Picture a methionine on a helix, with a proline a turn before it and a serine a turn after. It belongs to the site we are looking at, on a SchA/CurD-like domain-containing protein from Actinomycetes.

Here is the target, which may be one domain of that protein: MGNLQRLAIMFRIKPGTEDKVKDLLANYSAPEYVAADGTRMVSTSVFMKGQTVVRMIEIDGNVPALMAHLSQDPNIQHVELELDKYVVEEDRRDASTPEGAREFFFRMGMEHVTTRRAPAGATA

And here is our starting design, a minibinder of 64 residues in three helices: MSKEFEKLTEKELMALINRYAELEAEGSPELEKEYKEVFERLHRASPAGYLLMAVYSIQEAINQ

Every structure is computed, and every ranking reflects a prediction about the interface, so nothing here is measured. All mutations are in the binder.

We begin with Y50K and S57L, both in helix 3. Y50 rests against target E80, while S57 has no regular partner. This variant ranks worse than the start, which remains the running best. It cannot be placed reliably on the target. Losing the aromatic ring may be the cost, but we cannot separate the two mutations.

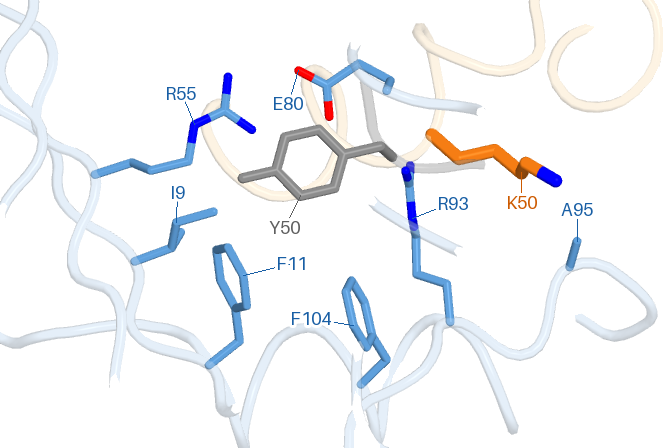
Y50K is shown near target E80, R55 and F104, with the old side chain gray, the new one orange and target residues blue. Each close-up shows one of several predicted models, with close polar atoms joined by dashes; the text follows the consensus of the predictions, so the two can differ.

Staying in helix 3, take L52N, where the leucine makes no consistent contact with the target. The variant ranks better and becomes the running best. The asparagine lies against target F105. Binder P47 also picks up target S71 and Q77, and binder A45 gains a backbone hydrogen bond to target Q72, though binder H43 and A48 lose some packing. A smaller, polar side chain may let this region settle more comfortably.

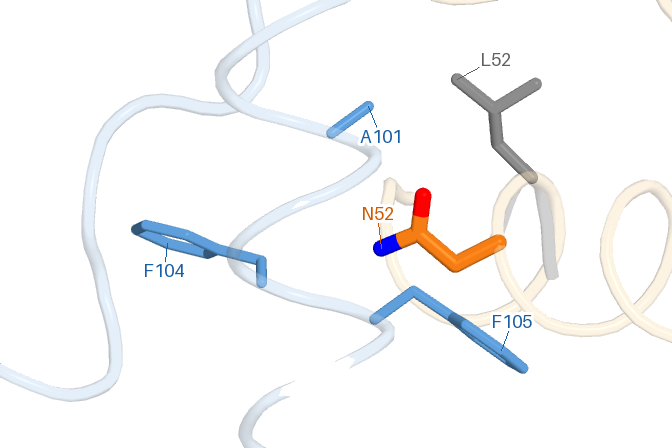
L52N is shown among target A101, F104 and F105, with the old binder laid onto the new pose.

Over in helix 1, M14A shortens a methionine that covers target P64, A65 and A68. The ranking hardly moves, and we keep M14. Alanine reaches only A65, but the binder shifts, bringing its I17 onto target P64 and M67 while its N-terminal loop lets go. The gains may offset the losses.

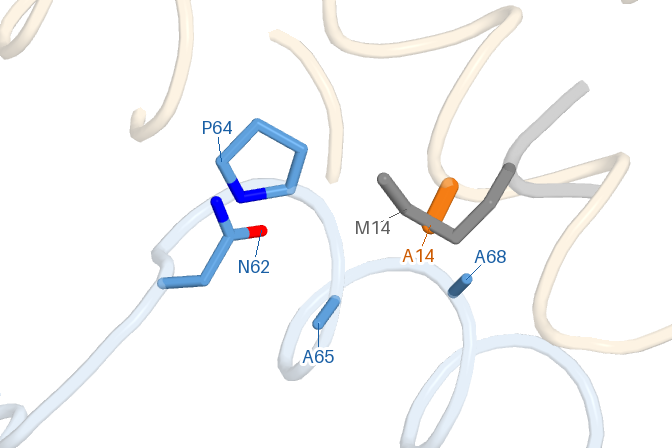
M14A is shown facing target P64, A65 and A68.

L8N changes a residue in the loop before helix 1 whose backbone hydrogen-bonds to target Q72. This ranks level with the running best, so L8 stays. Asparagine makes the same bond, as we might expect when the main chain does the work.

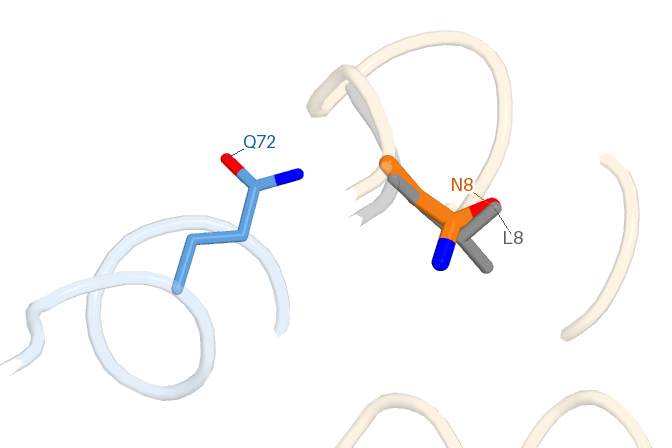
L8N is shown beside target Q72.

Now consider E10I, in helix 1. The glutamate lies against target A36 and H69, hydrogen-bonding to the alanine's backbone and to the histidine. The variant ranks far worse and is dropped. No dependable docking emerges, plausibly because isoleucine's side chain can make neither bond.

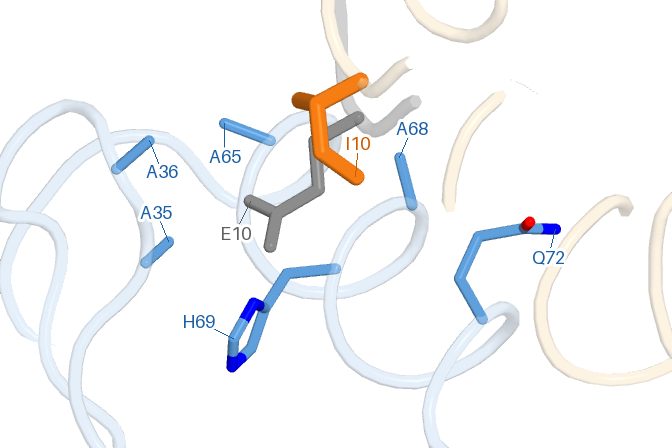
E10I is shown near target A36, A68 and H69.

What about Y50F? In the running best, this helix 3 tyrosine nestles among target M67, L70, S71, I76 and E80, with a hydrogen bond to E80. The two designs rank about equally, and tyrosine stays. Phenylalanine keeps those neighbors without the bond, suggesting that the ring matters more here than the hydroxyl.

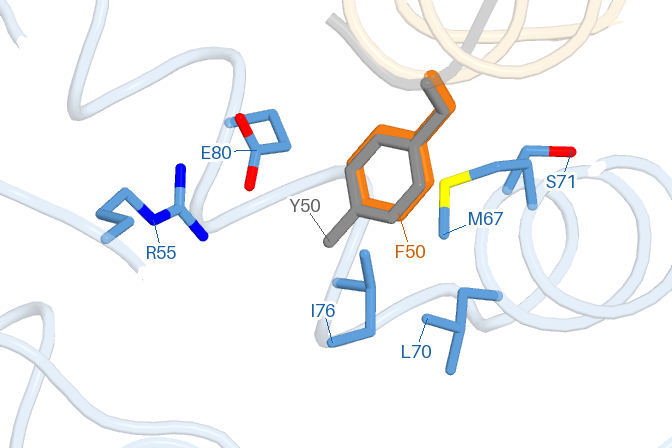
Y50F is shown among target M67, L70, S71, I76 and E80.

P47N takes us to the loop between helices 2 and 3, where the proline meets target S71, Q77 and E80. It ranks far worse than the running best, and its position on the target becomes uncertain. Proline offers a compact packing surface and restrains the backbone, and either property could matter.

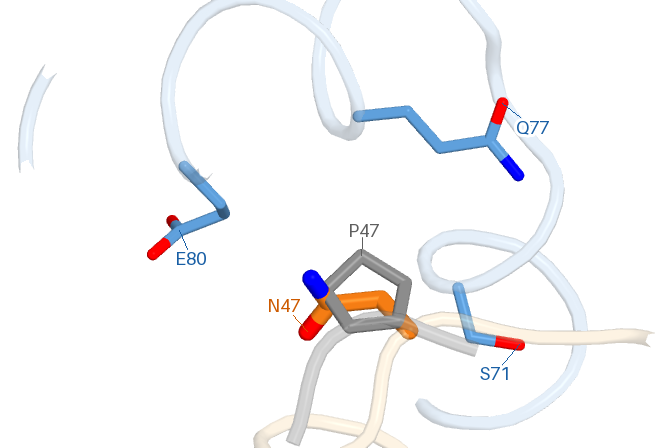
P47N is shown against target S71, Q77 and E80.

Next door, S46K replaces a loop serine that only grazes target S71. The result is a far worse ranking, so serine stays. There is no trustworthy complex to inspect, and so faint a contact explains little. Perhaps this turn has no room for a long side chain.

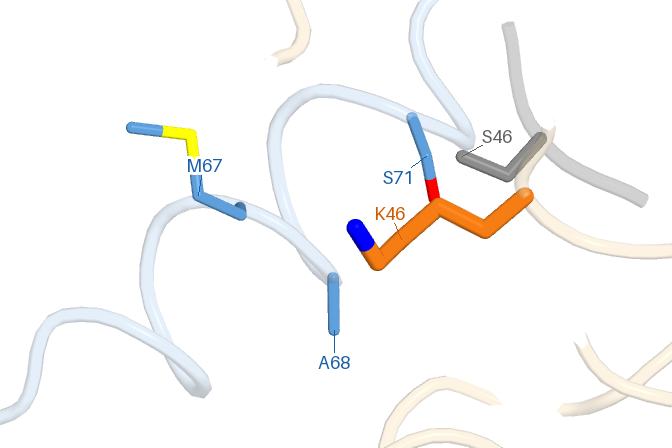
S46K is shown near target M67, A68 and S71.

Here is a pair, M1N and H43R. M1, at the binder's tip, has no lasting target contact, and H43, in helix 2, brushes target D94, A95 and S96. Together they rank better, and both join L52N in the running best. N1 remains unengaged, while R43 leans on target S96. A positive charge may suit the acidic D94 nearby, but neither mutation is tested alone.

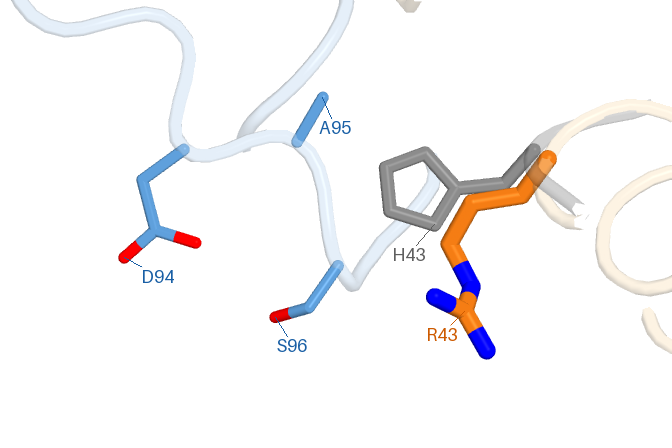
H43R is shown beside target D94, A95 and S96.

G49F adds a ring in helix 3, where glycine just reaches target R93. This one ranks worse and is set aside. The phenylalanine finds target I9, and binder I17 finds target A68, so the contacts do not explain the decline. The bulk may be awkward so near the start of the helix.

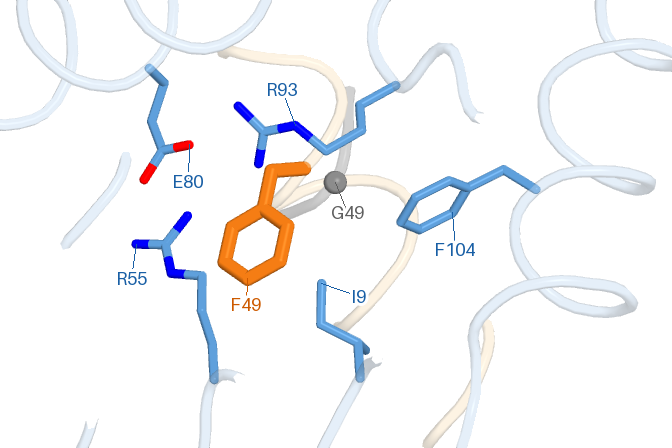
G49F is shown among target I9, R55, E80, R93 and F104.

With E10L we return to the helix 1 glutamate and its hydrogen bonds to target A36 and H69. Leucine ranks worse, and we keep E10. It spreads over target A36, D37, A65, A68 and H69, but the bonds are gone, as is the one from binder Y50 to target E80. Taken with E10I, this suggests that hydrophobic packing cannot replace the polar attachment.

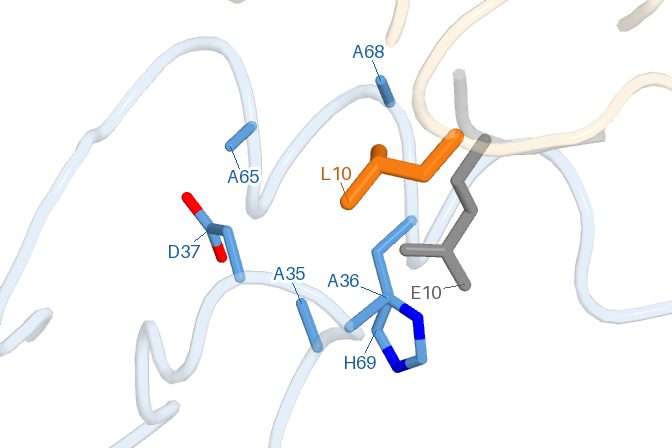
E10L is shown with target A36, D37, A65, A68 and H69.

A48M lengthens an alanine at the start of helix 3 that sits lightly against target R93 and A95. Against the running best, it ranks far worse. Methionine does make fuller contact with A95, which hardly accounts for the fall. A small residue probably fits this target loop more easily.

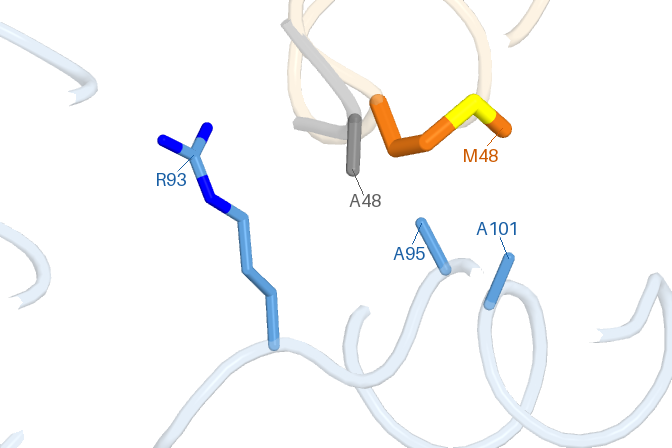
A48M is shown near target R93, A95 and A101.

P47R puts arginine in place of the loop proline that contacts target S71, Q77 and E80. The variant ranks far worse, so proline remains. Arginine only skims target L81 and D84, and the binder moves. Its Y50 leaves target M67, L70 and S71 for D84, V87 and F104. The proline seems to help hold helix 3 in position.

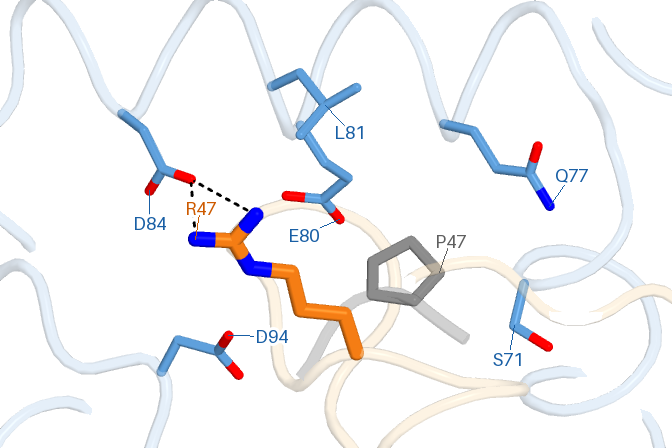
P47R is shown with target S71, Q77, E80, L81 and D84.

Now combine S46H and N52Q. The loop serine lightly touches target S71, while the helix 3 asparagine sits against target A101 and F105 and hydrogen-bonds to the A101 backbone. The pair ranks far worse, and neither is kept. Histidine rests on S71, and glutamine still touches A101 but loses the bond and F105. Both side chains grow, and either could spoil a close fit.

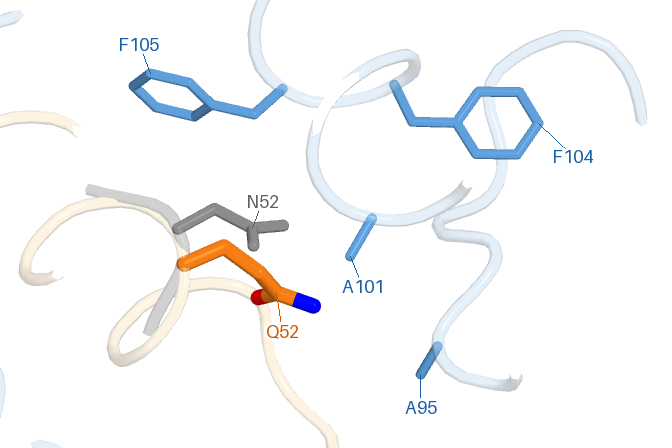
N52Q is shown among target A95, A101, F104 and F105.

In the N-terminal loop, F5L replaces a phenylalanine lying on target Q77 and L81. Leucine ranks better and enters the running best. It keeps both partners, and the differences appear elsewhere. Binder I17 meets target A68, binder Y20 meets target P98, and binder N52 bonds to the backbone of target R93. Meanwhile, the backbone bonds to target Q72 disappear, along with the contact between binder Y50 and target S71. The smaller side chain may permit a favorable adjustment across the interface.

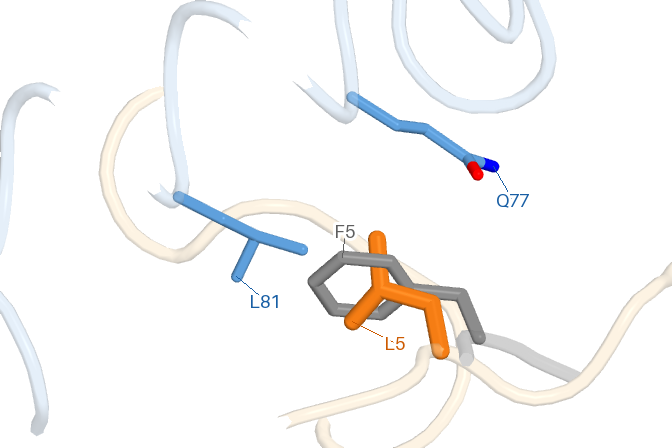
F5L is shown against target Q77 and L81.

M53L exchanges one hydrophobic residue for another in helix 3, where methionine reaches target L7, I57, V63, M67 and F105. It ranks far worse, leaving the running best unchanged. Leucine manages only a glancing contact with M67, and the binder shifts, its P47 slipping off target S71. This pocket likely needs the reach and flexibility of an unbranched chain.

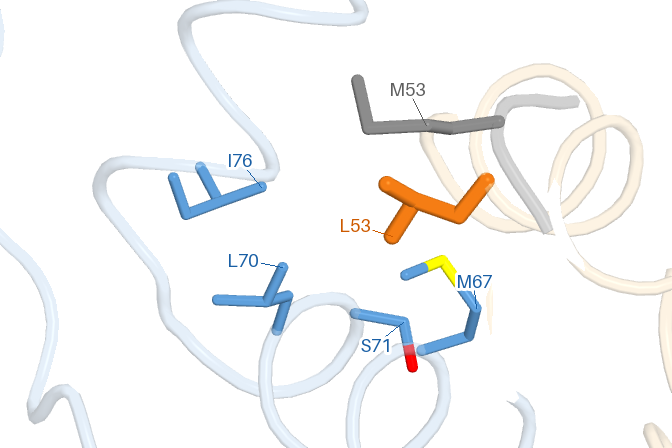
M53L is shown near target M67, L70, S71 and I76, with the old binder laid onto the new pose.

Take R43D together with P47N. The helix 2 arginine forms a salt bridge with target D94 and touches S96, and the loop proline lies on target S71, Q77 and E80. This variant ranks far worse and is discarded, with no convincing placement on the target. Aspartate could repel D94, but P47N alone ranks far worse in an earlier background, so we cannot assign R43D a share.

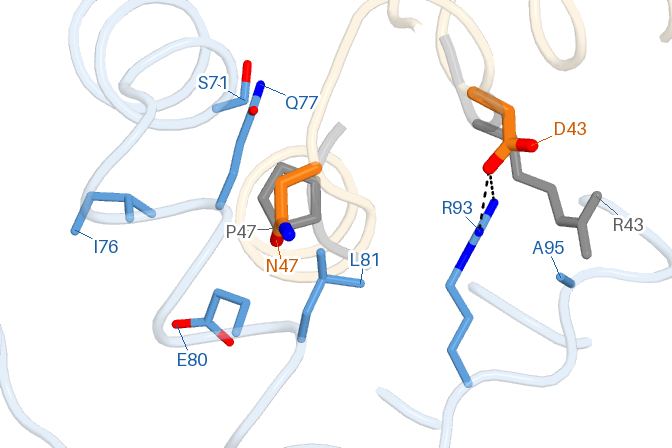
P47N and R43D are shown with target S71, Q77, E80, R93 and A95.

The best design overall therefore carries M1N, F5L, H43R and L52N. It ranks far better than the start, and its interface is predicted with confidence.

Its sequence is: NSKELEKLTEKELMALINRYAELEAEGSPELEKEYKEVFERLRRASPAGYLNMAVYSIQEAINQ

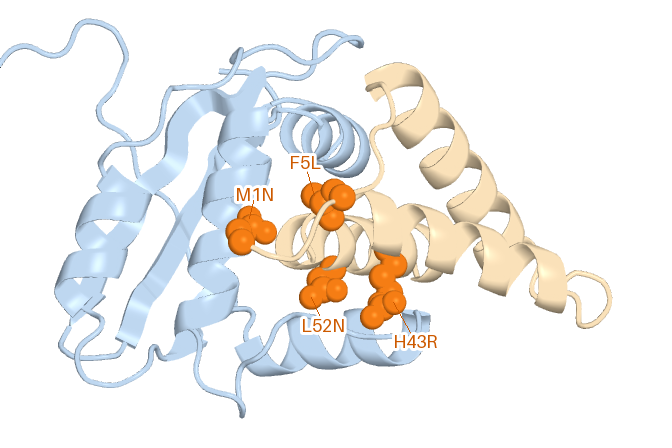
The whole final complex is shown with the target pale blue, the binder pale orange and the side chains that differ from the start as orange spheres.

So what does this target want? The predictions favor a binder whose helix 3 supplies a hydrophobic core: an aromatic ring at position 50 against target M67, L70 and I76, and a methionine at 53 reaching the target's strand residues L7 and I57. Beside them, they favor a short, polar asparagine at 52 that can bond to the target backbone.

Around that core, they favor glutamate at binder position 10 for target A36 and H69, proline at 47, small residues at 46, 48 and 49, and leucine over phenylalanine at 5. Arginine at 43 pairs plausibly with target D94, though its own contribution is unresolved. Positions 8 and 14 tolerate the mutations tried.

What the predictions discourage is trading the hydrogen bonds at 10 for hydrophobic contact, replacing the proline, crowding the turn into helix 3, or treating leucine as a stand-in for methionine at 53.